Q: The site on this peptidoglycan binding domain-containing protein from Enterobacteriaceae is largely helical, and mixes leucines and aromatic rings with charged side chains. How does a binder cover the greasy parts while giving the polar groups partners in place of water?

The target is: VCIRDRSTLLADELCDTGVNMGPSVASKFFQRWLTAMNMRGKLYPDLIPDGAIGPRTITALKGYLSARGKEGEQVLLRALNCSQGARYLELAEGREANEDFLYGWVKERVL

The starting design, a 90-residue minibinder, is: DDERANVFIIEILFEWLMVNLLPAASDVSKKLFEAYRKLYKKIRKEFRKLLRNGASAKELNKSVKKQLRKIRKLFRKFGAEKVADEVINN

Backbone model:
């Protein structure tokens, strides 16, 4: 599913790939982290974590990058890794999990 | 700024997608999990190389499309293309 809004050239290019049709869970975490890091709305308004990467999410990301730069990219990536880790822990607790999978995933992704 | 935002969005979504396919593969079978784990490592290495080399958002999208076809083909070999499609499309 393409990004629904006809916003920027970014949205149009992402619609040409399967990436824009990626998991809404990831997109929701992305929106939640951007909201949590907006300095109480000073940098950009809160986002609704609807899983749809549209113009408001893109604008928020630009505001985030403008305010926090390259360091901010690393911080946000690390934050998303934390969310991914928590999600995998939940999956492992709910079903048999490959111990090499969970251990190895955390080992490779941290940092 | 627009280019950097585009590249970053592609990075986080594709990385997340690749990782989510690991448990999807293990739910199908141990054999698919091990095969996907090998493919995943190759794809991630190639993708990170593109990022280090300053690939454009357009180049990254092109690579993502190619890699997703490879992933779907692998899952299809195990009768599980719909499992991959579920993760890729949701």
């Amino acid at each position: 599913v393409c990004i629904r809004d006809r916003s920027t050239l970014l949205a149009d290019e992402l619609c040409d790939t399967g990436v824009n049709m990626g998991p809404s869970v990831a997109s929701k975490f992305f929106q939640r982290w951007l909201t949590a890091m907006n300095m109480r709305g000073k940098l950009y308004p809160d986002l609704i974590p609807d899983g749809a990467i549209g113009p408001r999410t893109i604008t928020a990301l630009k505001g985030y990058l403008s305010a926090r730069g390259k360091e901010g990219e690393q911080v946000l990536l690390r934050a998303l890794n934390c969310s991914q880790g928590a999600r995998y822990l939940e999956l492992a607790e709910g079903r048999e999990a490959n111990e090499d999978f969970l251990y190895g995933w955390v080992k490779e992704r941290v940092l | 700024d627009d280019e950097r935002a585009n590249v970053f969005i592609i990075e986080i979504l594709f990385e997340w997608l690749m990782v989510n396919l690991l448990p999807a593969a293990s739910d199908v079978s141990k054999k698919l999990f091990e095969a996907y784990r090998k493919l995943y490592k190759k794809i991630r290495k190639e993708f990170r190389k593109l990022l280090r080399n300053g690939a454009s958002a357009k180049e990254l999208n092109k690579s993502v499309k190619k890699q997703l076809r490879k992933i779907r083909k692998l899952f299809r070999k195990f009768g599980a293309e719909k499992v991959a499609d579920e993760v890729i499309n949701n």

A: A ranked series of candidates addresses that, each compared with the incumbent, the best design so far. Every structure and every effect on binding here is a computational prediction, not a measurement.

Q: The first candidate is N6R, in the binder's first helix, where Asn6 has no steady contact with the target. Does it bring about stronger binding?

A: No, predicted binding matches the incumbent's. Arg6 rests against target Leu10, but that contact apparently adds little, and the starting design stays.

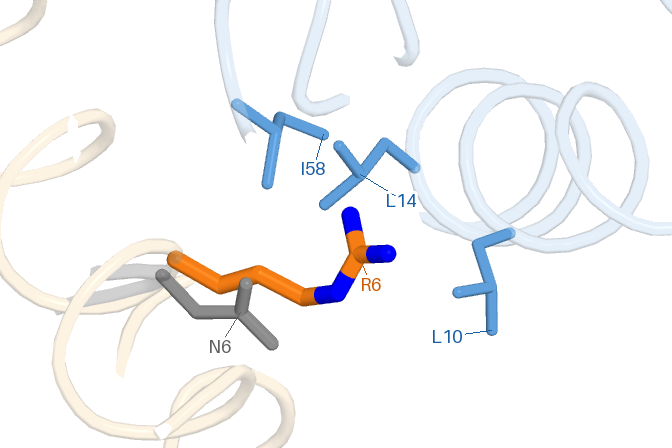
N6R is shown near target Leu10, Leu14 and Ile58, with the old side chain gray, the new one orange and target residues blue. Dashes in these pictures mark polar contacts in a single prediction; some don't hold up in repeat predictions, and the text doesn't count them.

Q: In the third helix, binder Asn61 only grazes target Leu14. With N61R, would the binder hold on more firmly?

A: No, about as firmly as before in the model. Arg61 lies against target Glu13, perhaps too exposed to water to gain much.

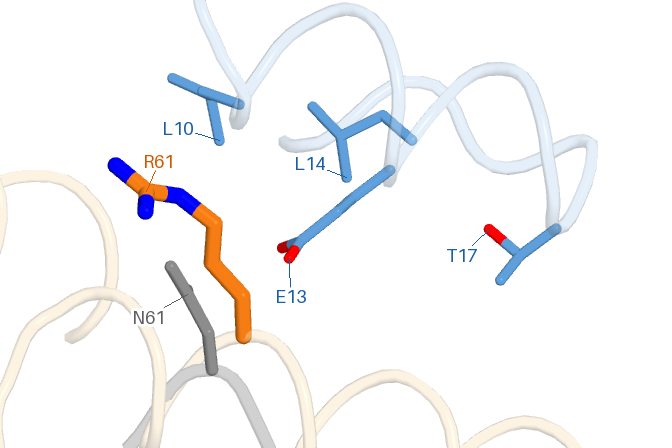
N61R is shown with target Leu10, Glu13, Leu14 and Thr17.

Q: Next, N6W replaces the unengaged Asn6, and L22M changes a first-helix leucine that touches target Phe101. Is this candidate worth synthesizing for tighter binding?

A: Probably not; predicted binding looks unchanged. Trp6 covers target Leu10, Ala11, Leu14 and Ile58, and Met22 still meets Phe101. Binder Asn20 loses its hydrogen bond to target Gln84, so gains and losses may cancel.

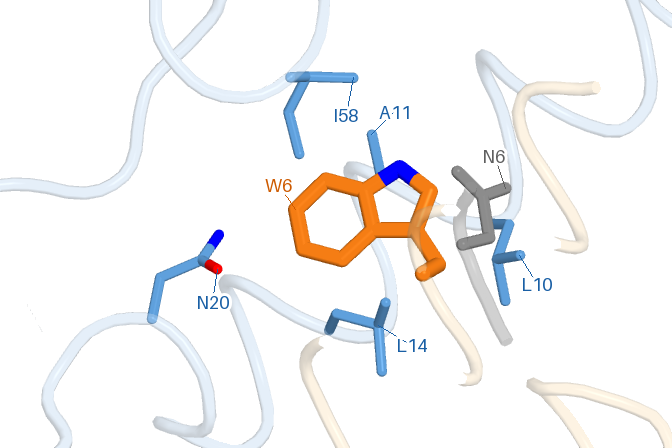
N6W is shown with target Leu10, Ala11, Leu14 and Ile58.

Q: Binder Ala5 sits against target Leu61, and the binder's last residue, Asn90, shares a backbone hydrogen bond with target Ser24. Give me a call on A5W with N90Y: keep, cut or indifferent?

A: Cut; predicted binding is far worse. The binder can no longer be placed reliably. Tryptophan may be too large for alanine's space, but either edit could be responsible.

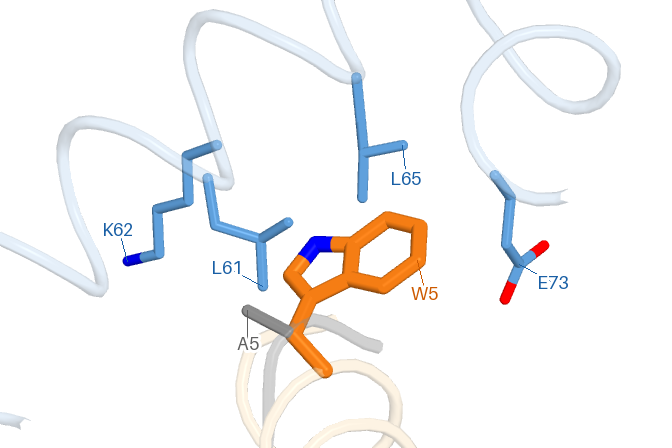
A5W is shown with target Leu61, Lys62, Leu65 and Glu73.

Q: F8Y alters a first-helix ring lying against target Leu61, Glu73 and Leu76, while N90M replaces the residue bonded to target Ser24. Is the pair an improvement or a regression?

A: A large predicted regression, with no trustworthy bound arrangement. Burying tyrosine's hydroxyl among leucines could be costly, though its effect cannot be separated from that of N90M.

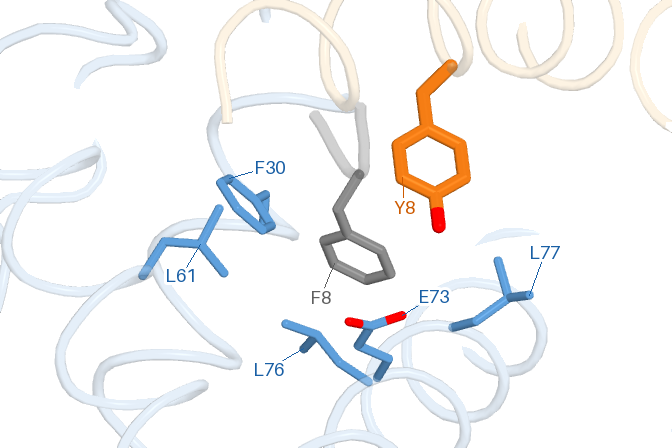
F8Y, laid onto the incumbent's pose, is shown with target Phe30, Leu61, Glu73, Leu76 and Leu77.

Q: Binder Glu11 brushes target Leu77, and Ile12 nestles against target Phe30, Leu77 and Leu80. Does E11S with I12A strengthen binding?

A: No, computed binding stays level. Ser11 has no steady partner, and Ala12 only just reaches the two leucines. Binder Phe8 picks up target Phe30 and binder Ile9 picks up target Leu10, which may compensate.

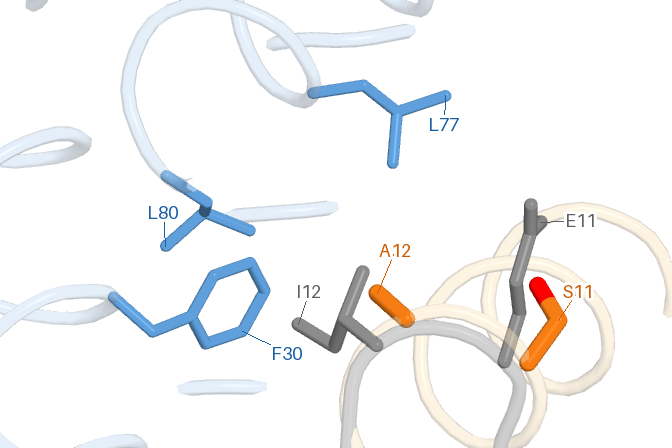
I12A and E11S are shown with target Phe30, Leu77 and Leu80.

Q: In the second helix, binder Tyr40 skims target Glu108, as Asn61 does target Leu14. Would Y40A with N61R give a firmer hold?

A: No, the expected hold is about the same. Ala40 makes no lasting contact, while Arg61 meets target Thr17 and forms a salt bridge with Glu13. Neither candidate carrying Arg61 displaces the incumbent.

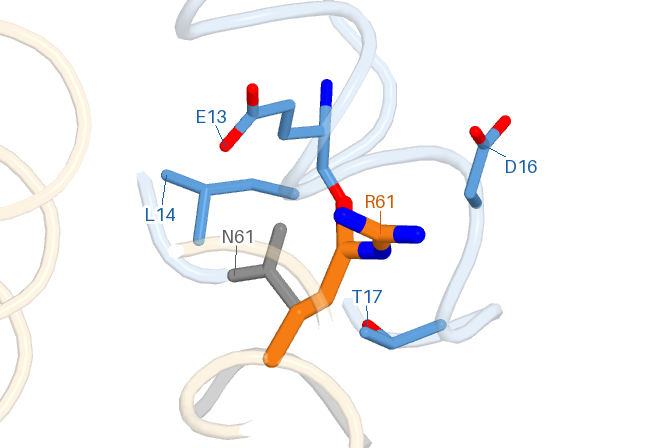
N61R is shown with target Glu13, Leu14, Asp16 and Thr17.

Q: L22H, on its own, replaces the leucine against target Phe101. Is it worth making?

A: No, it is predicted to bind far worse, and its position on the target becomes uncertain. Since methionine is tolerated alongside N6W, this spot probably needs a greasy side chain, which the more polar histidine does not supply.

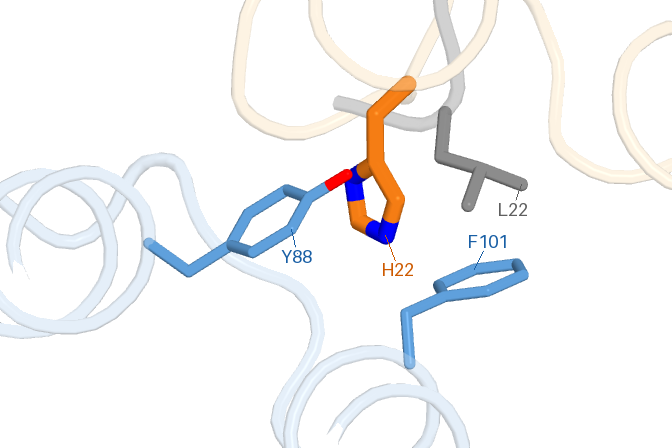
L22H is shown with target Tyr88 and Phe101.

Q: Binder Arg48, in the second helix, has no steady target partner, and Asn90 has its backbone bond to target Ser24. What is the call on R48D with N90Y?

A: Cut; predicted binding worsens, and no dependable complex is available to explain why. All three candidates that change Asn90 fare worse, which casts suspicion on that change, but each carries a second edit.

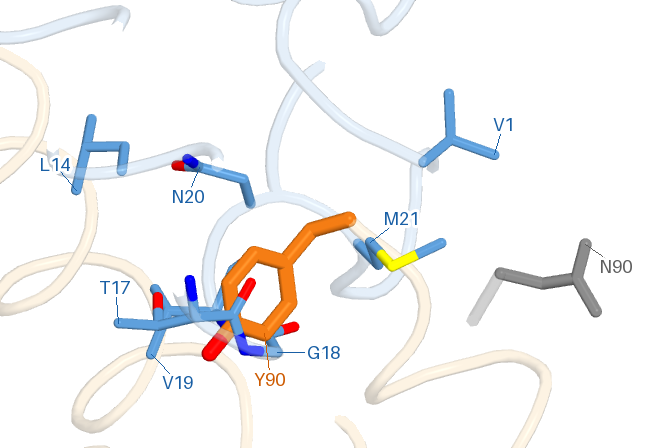
N90Y, laid onto the incumbent's pose, is shown with target Thr17, Gly18, Val19, Asn20 and Met21.

Q: Binder Ile10 leans on target Leu14. Is I10L an improvement or a regression?

A: Neither; it is predicted to perform on par. The new leucine gives up that contact, while binder Asn61 gains one with target Leu9. The original contact seems dispensable.

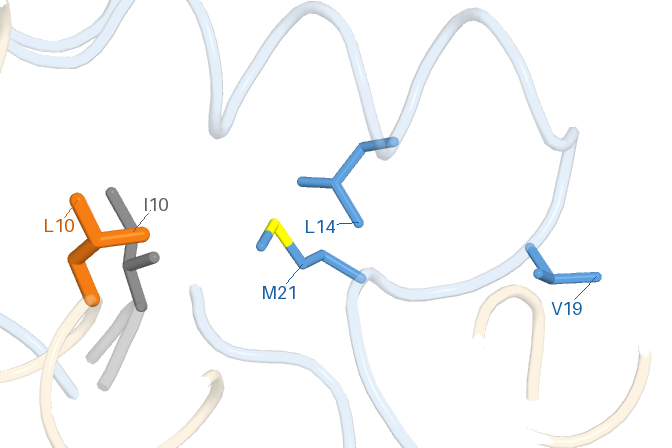
I10L is shown with target Leu14, Val19 and Met21.

Q: N6Y and E11R revisit the unpartnered Asn6 and the Glu11 that brushes target Leu77. Do they bring about stronger binding?

A: Yes, stronger binding is predicted, and this candidate becomes the incumbent. Tyr6 covers target Leu10, Leu14 and Ile58, Arg11 lies along target Leu77, and binder Phe8 gains target Phe30. Added nonpolar contact may help, but Trp6 reaches the same patch without a net gain, and neither edit can be credited alone.

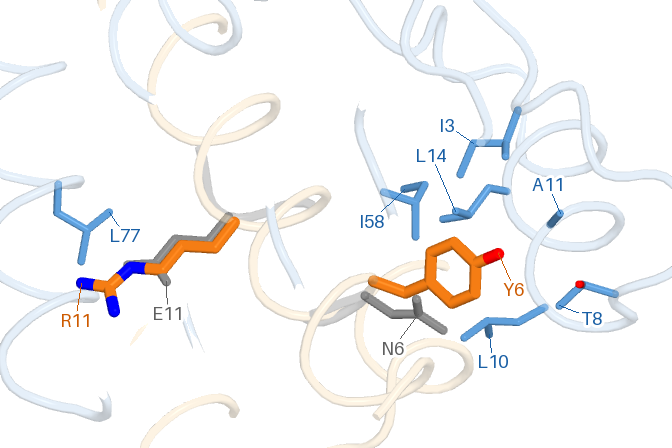
N6Y and E11R are shown with target Leu10, Leu14, Ile58 and Leu77.

Q: Binder Phe8 now touches target Phe30, Leu61, Glu73, Leu76 and Leu77, and Ile9 touches target Phe30, Ile53 and Leu61. Would F8E with I9Y hold more firmly?

A: No, far less firmly by prediction, with no reliable placement. A charge in this greasy pocket and a bulkier neighbor could each disrupt the fit.

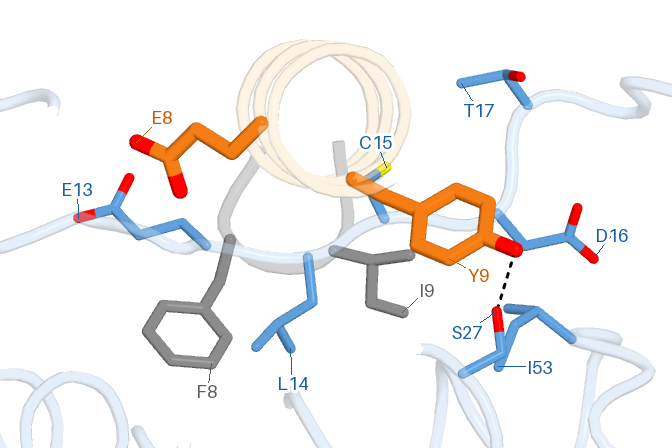
I9Y and F8E are shown with target Glu13, Leu14, Thr17, Ser27 and Ile53.

Q: Binder Asn20, in the first helix, hydrogen-bonds to target Gln84. Is N20D worth synthesizing?

A: Yes, likely worth it: predicted binding improves, and the edit joins N6Y and E11R in the incumbent. Asp20 keeps the Gln84 bond and adds hydrogen bonding to target Tyr88 and a salt bridge with target Arg87. Aspartate is nearly asparagine's shape, so it probably supplies a complementary charge without disturbing the fit.

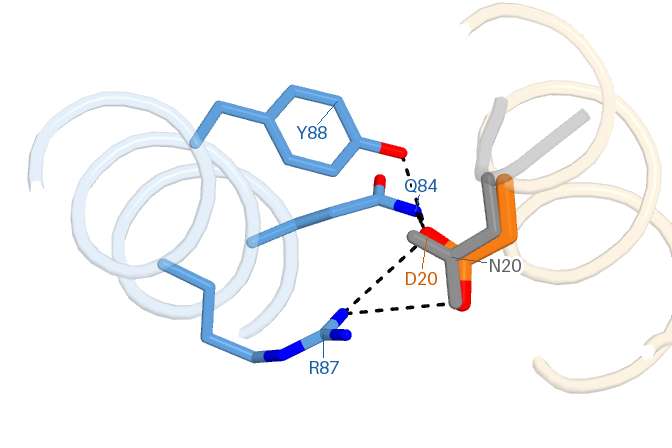
N20D is shown with target Gln84, Arg87 and Tyr88.

Q: F8E again replaces the pocketed ring, now with R44Q. Binder Arg44, in the second helix, touches target Val110 and hydrogen-bonds to the backbone of Glu108. Keep, cut or indifferent?

A: Cut; computed binding is far worse. Glu8 loses the ring's hydrophobic contacts and sits near the like-charged target Glu73, while Gln44 has no steady partner. Both may hurt, though F8E is common to two large setbacks.

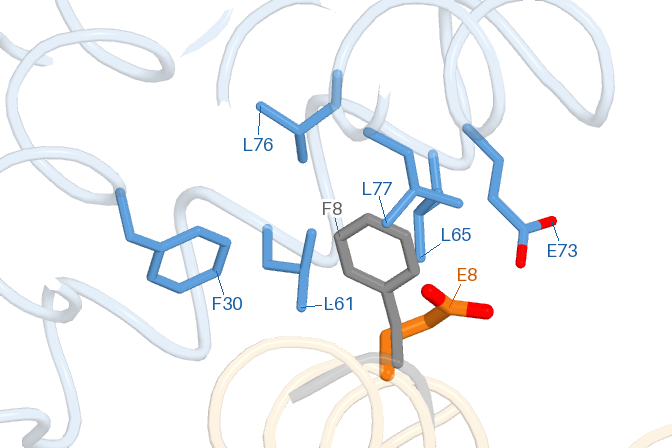
F8E is shown with target Phe30, Leu61, Glu73, Leu76 and Leu77.

Q: Binder Pro23 rests on target Tyr88 and Trp105, and Ala57, in the third helix, hardly reaches target Leu10. Is P23A with A57H an improvement or a regression?

A: Neither; the prediction is on par. Ala23 meets target Tyr88 and Phe101, and His57 meets target Glu13. Binder Ser26 gains a hydrogen bond to target Asn98, but binder Asp20 and Arg44 each lose one, suggesting an even trade.

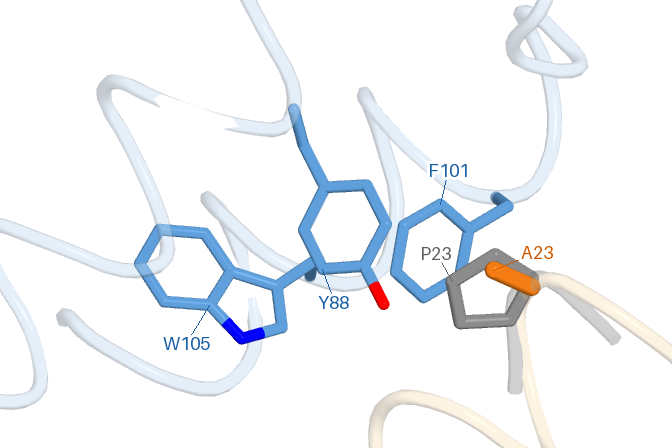
P23A is shown with target Tyr88, Phe101 and Trp105.

Q: Binder Leu13 contacts target Ile53, and Lys65, in the third helix, contacts target Thr17. Does L13F with K65E strengthen binding?

A: No, modelled binding matches the incumbent's. Phe13 spreads across target Met21, Gly22, Ala26, Ser27, Phe30 and Ile53, and Glu65 hydrogen-bonds to Thr17. The contacts do not explain why this wider coverage brings no gain.

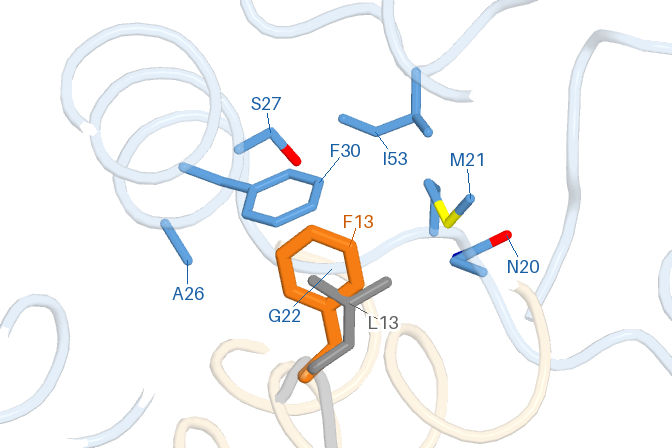
L13F is shown with target Met21, Gly22, Ala26, Ser27, Phe30 and Ile53.

Q: Which design is best overall?

A: The one carrying N6Y, E11R and N20D, which is predicted to bind far better than the start and has a confidently modelled interface.

Its sequence is: DDERAYVFIIRILFEWLMVDLLPAASDVSKKLFEAYRKLYKKIRKEFRKLLRNGASAKELNKSVKKQLRKIRKLFRKFGAEKVADEVINN

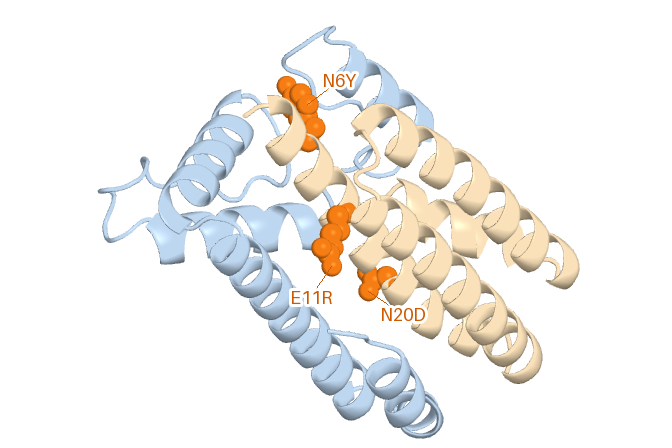
The final complex is shown with the target pale blue, the binder pale orange and the side chains changed by N6Y, E11R and N20D as orange spheres.

Q: What does this target want from a binder?

A: The predictions favor a first helix with a hydrophobic face. Binder Phe8 sits among target Phe30, Leu61, Leu76 and Leu77, supported by binder Ala5, Ile9 and Trp16, though Trp16 is never varied. Farther along, a nonpolar residue at binder position 22 suits the aromatic patch around target Phe101 and Trp105.

Around that face, they favor aspartate at position 20, facing target Gln84, Arg87 and Tyr88, and the pairing of tyrosine at 6 with arginine at 11.

They disfavor histidine at 22 and, with less certainty because the edits come in pairs, a polar or charged group at 8, bulk at 5 or 9, and replacing Arg44 or Asn90. Extra contact alone, as with Phe13 or Arg61, is no guarantee of tighter predicted binding.